The target was IscA, an iron-binding protein of Fe-S cluster assembly from Marinococcus: MEITNGAKAVLEPLMEENNMDHLRVAVEEMEDSSQIGLVLQDPQENDQVVEANGIKVAVDNRVTDLMQDVTLDTQENDDGETQLVMAGLPEAE

The starting binder was a nanobody, numbered here sequentially along its chain: QVQLVESGGGLVQAGDSLTLSCAASGRTLSTYAMGWFRQHPGKEREFVASIRGGGGSTYYADSVKGRFTISRDDVKNMVYLQMNSLKPEDTAVYYCAANPFNSPPNEPRNYNYWGQGTQVTVSS

Modelled complex:
């Protein structure tokens, strides 16, 4: 798992404002699919904690293999605003 | 620094419509996922509706689907909940919430910023 310098610049102020030492990659069950996403939460039991670009990330152990090749990056939306993305995450159909 | 303030609650009759507003301040939240939750007396907060940042995909609880519509105005930094065909079961305190990421929408713990709530009471 990698975190770009652009993503770090977005993430660190949010983590500091919320007094969080970790990001978390959560898995949520929806009606027709499992959803994977970033959250500002403390690590849970059985999470695998990794560190990328000086940021600690607690990864739900159900998705540690999927997240190995994921990069947290930024892109600009149509309004020119910076948005976080998880690049390299397979999309479910 | 982020603050959310709900408004538009009140007492209405069953079958009426009501629009809730959420004013965000401190920062522009256009890339944040925004949600509405509600809390019935003596119960935990439950998911009502959410809208993703940067493209506006919407999600609704089954109990409100077809009756409620979430929308946002990123220029005004506002989120709205249009509630139609209100039922006594919709009586609750309604909360606006914000999530800095486009995380899964239905868990309150995924939202890091919360308003103080606005009361909606639907009489029969």
């Amino acid at each position: 798992m990698e975190i770009t310098n652009g993503a770090k610049a977005v993430l660190e102020p949010l983590m500091e404002e919320n007094n969080m030492d970790h990001l978390r990659v959560a898995v949520e069950e929806m009606e027709d699919s499992s959803q994977i996403g970033l959250v500002l939460q403390d690590p849970q039991e059985n999470d695998q904690v990794v560190e990328a670009n000086g940021i600690k990330v607690a990864v739900d152990n159900r998705v540690t293999d999927l997240m190995q090749d994921v990069t947290l990056d930024t892109q600009e939306n149509d309004d020119g605003e910076t948005q976080l993305v998880m690049a390299g995450l397979p999309e479910a159909e | 620094q982020v603050q959310l303030v709900e408004s538009g609650g009140g007492l209405v009759q069953a079958g009426d419509s009501l629009t809730l507003s959420c004013a965000a301040s401190g920062r522009t939240l256009s890339t944040y996922a925004m949600g509405w939750f509600r809390q019935h007396p003596g119960k935990e907060r439950e998911f009502v509706a959410s809208i993703r940042g940067g493209g506006g995909s919407t999600y609704y609880a089954d109990s409100v689907k077809g009756r409620f519509t979430i929308s946002r105005d990123d220029v005004k930094n506002m989120v709205y909940l249009q509630m139609n065909s209100l039922k006594p079961e919709d009586t609750a305190v309604y909360y606006c919430a914000a999530n800095p990421f486009n995380s899964p929408p239905n868990e309150p713990r995924n939202y890091n910023y919360w308003g103080q709530g606005t009361q909606v009471t639907v009489s029969s």

The site combined a helix carrying the target's L11, L14, E17 and N18, strands carrying E28, Q35, L38, V39 and L84, and a loop with L40 and Q41. The nanobody met it mainly through CDR3, while CDR1 added a salt bridge from R27 to the target's E17 and contacts with E81 and Q83. Every structure you will meet was predicted, and every outcome was computed from those models, with nothing measured.

The first step swapped Y to Q at position 113, in CDR3, where the tyrosine lay against the target's E17 and hydrogen-bonded to E17 and N18. The modelled interface deteriorated sharply, and no reliable binding pose emerged. Glutamine can form hydrogen bonds too, but it probably lacked the ring's reach and flat surface.

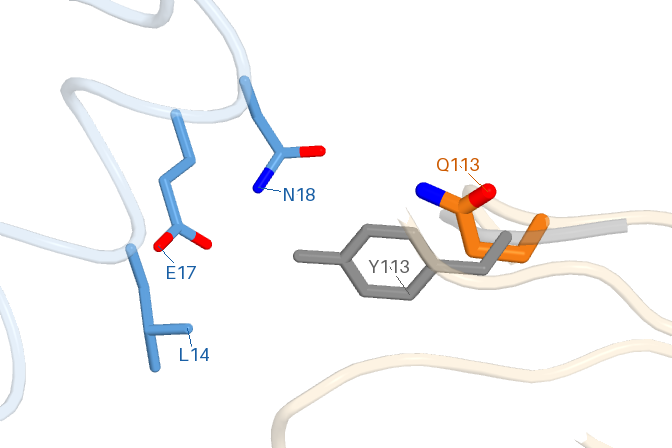
Y to Q at position 113 near the target's L14, E17 and N18, with the old side chain gray, the new one orange and target residues blue. In every panel, a dashed line is a polar contact in that particular model; only those that persist from model to model count as bonds in the text.

Next came N to L at position 110 of CDR3. This asparagine hydrogen-bonded to the target's E28 and Q41 and rested on V39. The calculation strongly disfavored the swap and could not place the binder with confidence. Leucine is similar in size, so the loss of the polar amide was the likely cause.

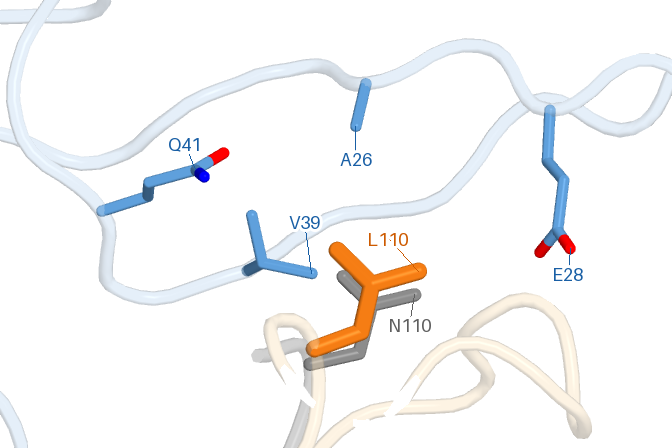
N to L at position 110, with the target's A26, E28, V39 and Q41.

The third step combined P to K at position 100, F to R at position 101 and R to W at position 109, all in CDR3. P100 touched the target's L14, F101 sat among L11, L14, L38, V39, L40 and L84, and R109 met Q41 through its side chain and a backbone hydrogen bond. Together the swaps were predicted to diminish binding greatly, leaving no trustworthy pose. Positive charges facing a greasy patch seemed a plausible cause, though no swap was tested alone.

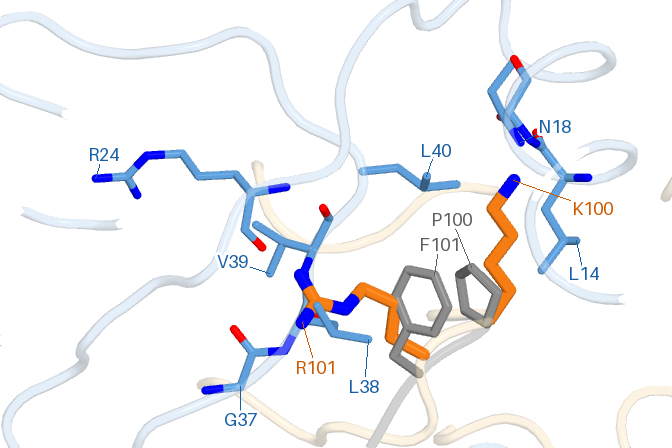
F to R at position 101 and P to K at position 100, overlaid on the earlier pose near the target's L14, L38, V39 and L40.

Still on the starting design, step four made P to V at position 104, P to L at position 105 and R to F at position 109. In CDR3, P104 lay over the target's E28, Q35 and G37, P105 over M30, and R109 against Q41. The modelled interface improved, and this became the running best. V104 only grazed Q35, L105 settled against E28 and Q35, and F109 kept both kinds of contact with Q41. Removing the prolines may have let the loop fit the strands better, but the credit belonged to the set.

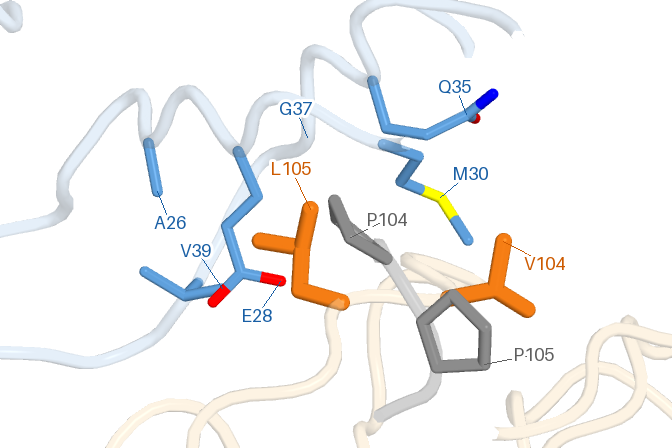
P to L at position 105 and P to V at position 104, with the target's E28, M30, Q35 and G37.

On this new background, N to L at position 110 came up again, the asparagine now bonding to the target's E28 and touching V39. The swap was disfavored by the calculation. Leucine kept the V39 contact but gave up the hydrogen bond. Although the binder's N99 gained a bond to the L38 backbone, the backbone bonds from E107 to E28 and from F109 to Q41 disappeared. That suggested a polar group here helped to hold its neighbors in place.

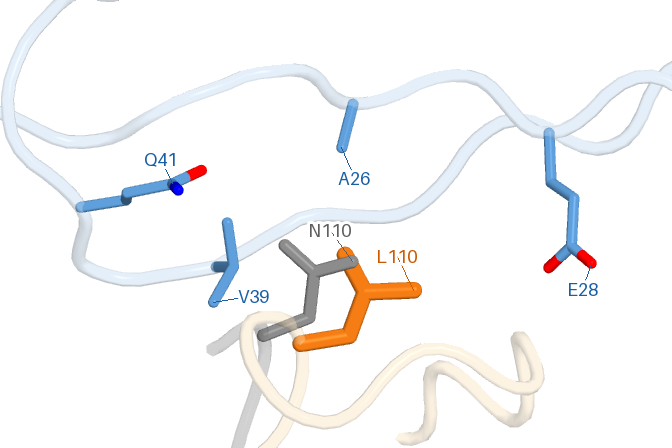
L in place of N at position 110, beside the target's A26, E28, V39 and Q41.

Step six made the same exchange further along CDR3, N to L at position 112. The asparagine lay against the target's L40 and hydrogen-bonded to its backbone. Predicted binding fell steeply. Leucine touched N18 and L40, but that hydrogen bond was gone, as were those from F109 to Q41 and from Y113 to N18. Extra nonpolar contact apparently could not replace a polar anchor.

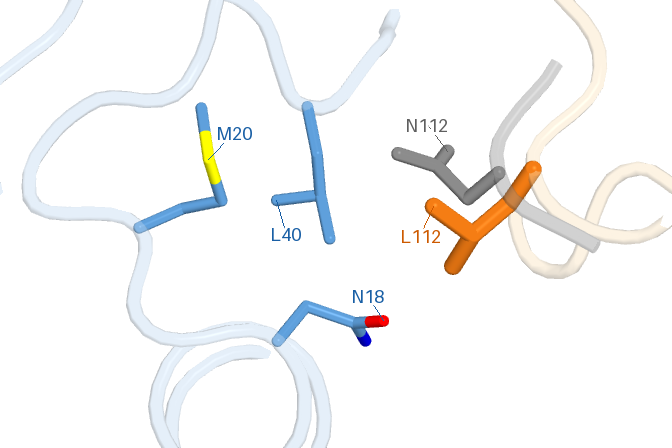
N to L at position 112, with the target's N18, M20 and L40.

Then came Y to L at position 59, N to G at position 112 and Y to R at position 113. Y59, in CDR2, brushed the target's M30 and Q35, N112 held the L40 backbone, and Y113 lay on E17 and N18, bonding to the latter. The calculation heavily disfavored the combination and found no dependable pose. Blame could not be divided, but positions 112 and 113 had each already proved sensitive.

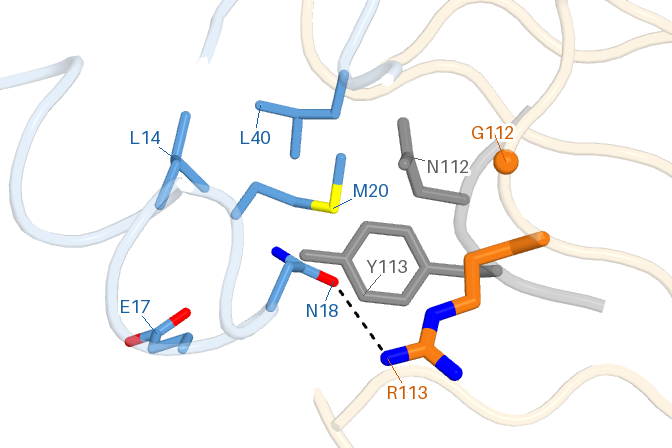
Y to R at position 113 and N to G at position 112, near the target's E17, N18 and L40.

Step eight was L to M at position 105, where the leucine contacted the target's E28 and Q35. This swap was predicted to boost binding and was carried into the running best. Methionine lay across A26, E28, G37 and V39. Alanine and glycine leave room on a strand's surface, and a flexible, unbranched side chain probably filled it more comfortably.

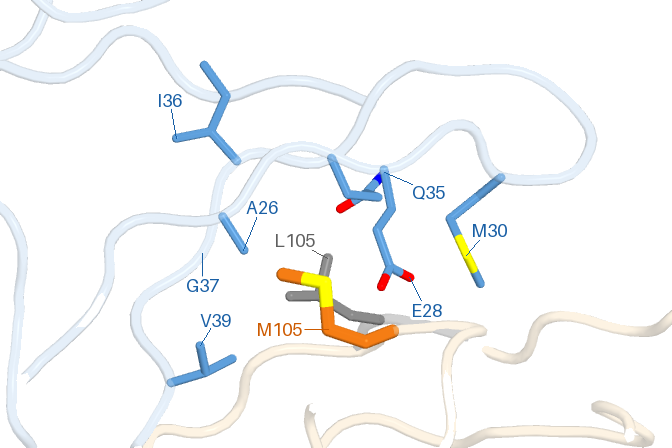
L to M at position 105, with the target's A26, E28, Q35, G37 and V39.

Now consider F to L at position 101. The phenylalanine occupied the hydrophobic pocket of the target's L11, L14, L23, L38, V39, L40 and L84. The modelled interface improved, so the leucine joined the running best. It gave up L14 and L23 but kept the rest. Nearby, the binder's N99 gained a hydrogen bond to the L38 backbone, S103 came against L38, and the V104 backbone bonded to Q35. A smaller hydrophobic side chain may have let the loop settle closer to the strand.

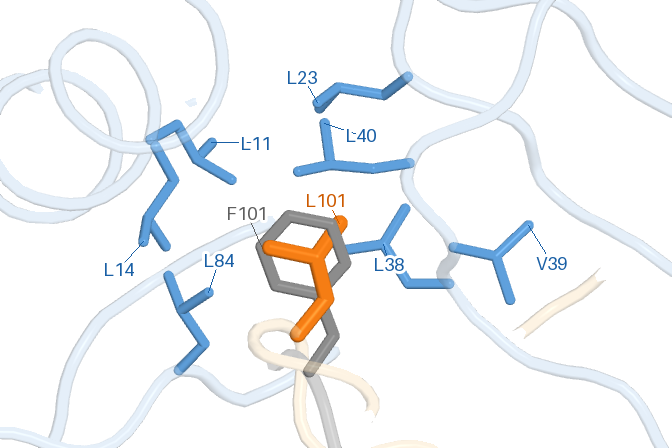
F to L at position 101, among the target's L11, L14, L23, L38, V39, L40 and L84.

Step ten moved to CDR1, with Y to K at position 32, a tyrosine in only glancing contact with the target's L14. The change was predicted to diminish binding. Lysine found no lasting partner on the target, and Y113 lost its hydrogen bond to E17. The ring may have supported neighboring binder residues, though its own contact explained little.

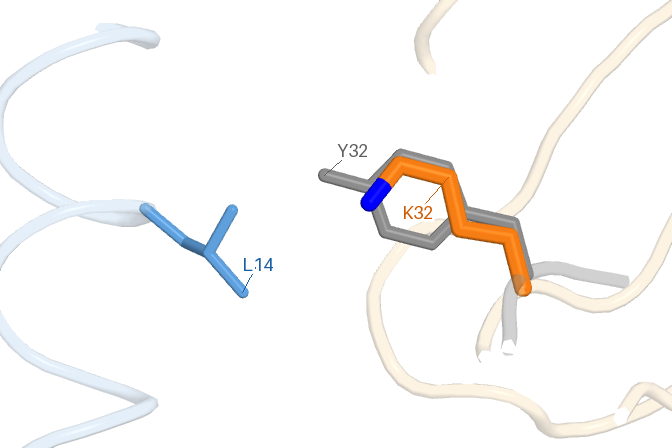
Y to K at position 32, with the target's L14.

Back in CDR3, the next swap was E to L at position 107. This glutamate touched the target's E28 and made a backbone hydrogen bond to it, which put like charges close together. The modelled interface deteriorated. Leucine removed the charge pairing and kept both contacts, while N110 gained a bond to Q41 and Y113 lost its bond to E17. The local contacts offered no clear reason for the result.

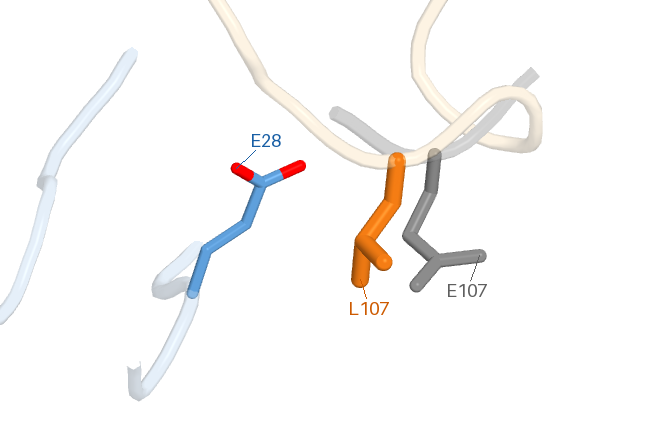
E to L at position 107, with the target's E28.

Step twelve tried N to H at position 110, again replacing the asparagine that bonded to the target's E28 and touched V39. The calculation was essentially indifferent, and the running best kept its asparagine. Histidine preserved the hydrogen bond and lay against A26, E28 and V39, while N106 lost contact with M30. Set beside the leucine results, this suggested that the position needed a hydrogen-bond donor for E28.

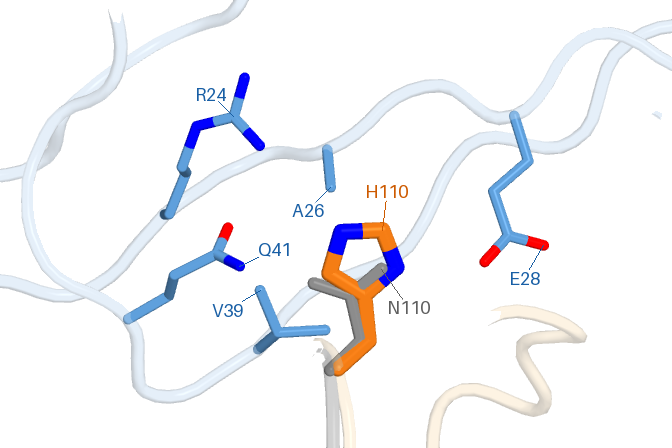
N to H at position 110, with the target's A26, E28, V39 and Q41.

Then came L to Q at position 101, where the leucine nestled among the target's L11, L38, V39, L40 and L84. The swap was predicted to diminish binding drastically, and the model gave no credible pose. Phenylalanine and leucine had both been accommodated, so the likely problem was burying a polar amide among nonpolar side chains.

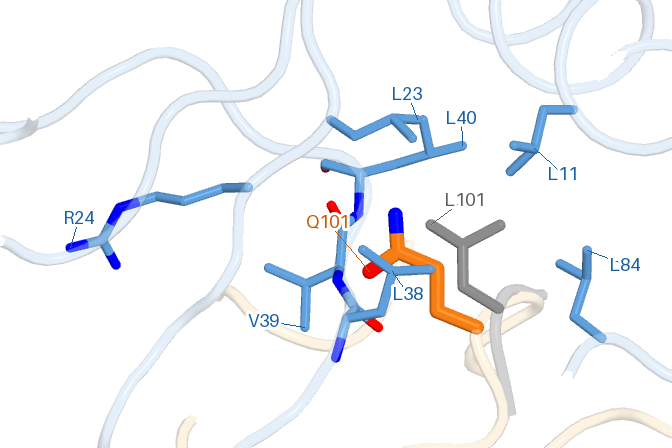
L to Q at position 101, overlaid on the earlier pose among the target's L11, L38, V39, L40 and L84.

Step fourteen combined L to F at position 29, N to L at position 99 and F to R at position 109. L29, in CDR1, had no consistent target contact. In CDR3, N99 bonded to the target's L38 backbone, and F109 lay on Q41 and Q44 with a backbone bond to Q41. The modelled interface deteriorated markedly. F29 stayed clear of the target, L99 traded its hydrogen bond for contact with V39, and R109 sat near the target's like-charged R24. The contacts of L101 with L84, S103 with L38 and V104 with Q35 also vanished. Repulsion or the lost bonds could each have contributed.

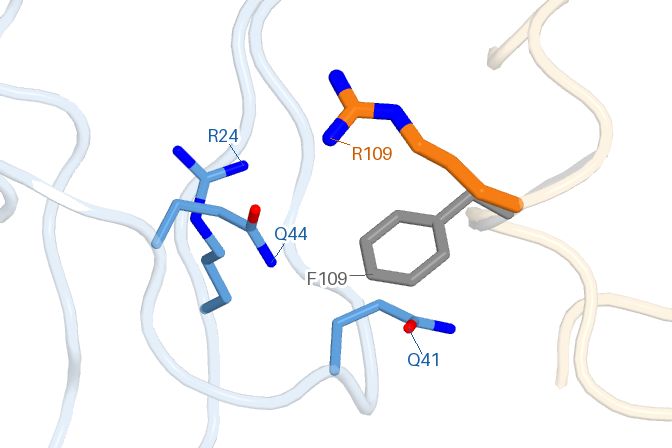
F to R at position 109, with the target's R24, Q41 and Q44.

The next step was V to S at position 104, whose backbone hydrogen-bonded to the target's Q35. Predicted binding hardly moved, and the valine stayed. Serine made the same bond, so the backbone seemed to matter more here than the side chain.

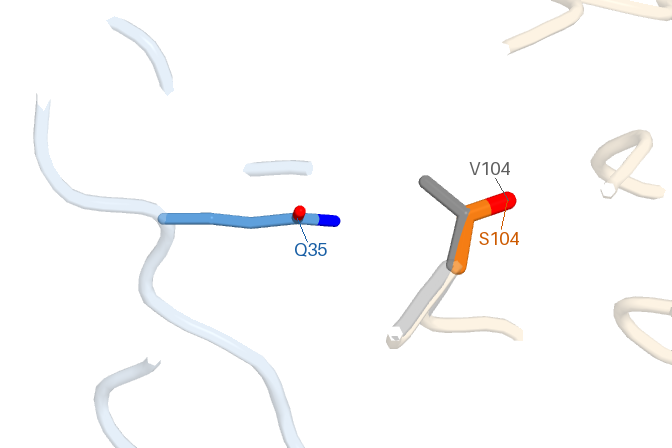
V to S at position 104, with the target's Q35.

Step sixteen brought Y to F at position 32, F to P at position 109 and Y to L at position 111. Y32 skimmed the target's L14, F109 held Q41 and Q44, and Y111, also in CDR3, lightly touched Q41. This set was strongly disfavored, with no convincing pose. Proline restricts the backbone and lacks an amide hydrogen, so it may have disturbed the bond to Q41, but the other swaps could not be ruled out.

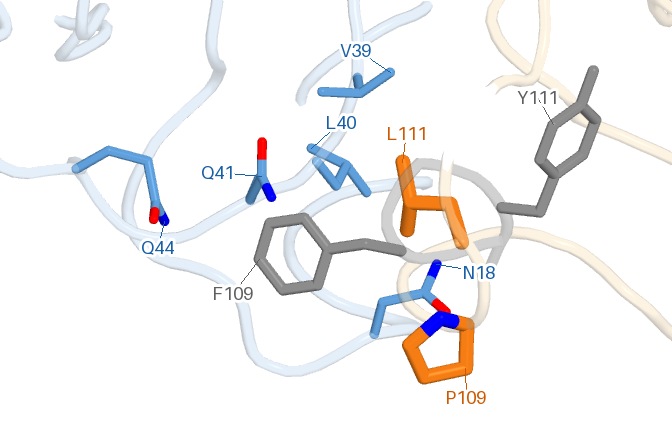
Y to L at position 111 and F to P at position 109, near the target's L40, Q41 and Q44.

In CDR2, step seventeen swapped G to P at position 53, a glycine just within reach of the target's Q83. The modelled interface deteriorated. Proline made the same faint contact, and the binder's N102 even gained a hydrogen bond to the L84 backbone. The contacts did not explain the loss, although proline may have strained a turn that suited glycine.

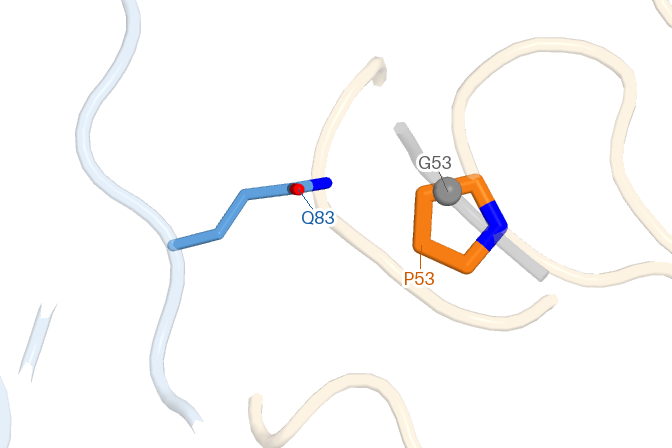
G to P at position 53, with the target's Q83.

The best design overall was the one from step nine, with L101, V104, M105 and F109 in CDR3. Its interface was confidently modelled, and the calculation favored it by a wide margin over the start.

Its sequence was: QVQLVESGGGLVQAGDSLTLSCAASGRTLSTYAMGWFRQHPGKEREFVASIRGGGGSTYYADSVKGRFTISRDDVKNMVYLQMNSLKPEDTAVYYCAANPLNSVMNEPFNYNYWGQGTQVTVSS

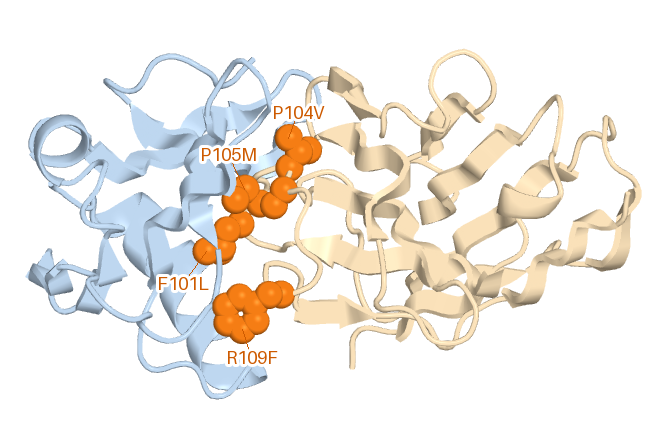
The final complex, with the target pale blue, the binder pale orange and side chains that differ from the start as orange spheres.

So what did this target want from a binder? The predictions favored hydrophobic side chains at the heart of CDR3: leucine over phenylalanine at position 101, in the pocket around the target's L11, L38 and L84, and methionine over leucine at position 105, across A26 and G37. Around them they favored polar anchors, with asparagine or histidine at 110 for the target's E28, asparagine at 112 for the L40 backbone, and tyrosine at 113 for E17 and N18. Position 104 accepted valine or serine. Phenylalanine at 109 and asparagine at 99 belonged to the favored design, though neither was tested alone.

The predictions argued against putting a polar side chain in the pocket or trading those anchors for leucine. With less certainty, they also argued against a positive charge near the target's R24 and a proline at 109. Finally, they favored keeping the binder's Y32, G53 and E107, even though the contacts made these residues look easy to replace.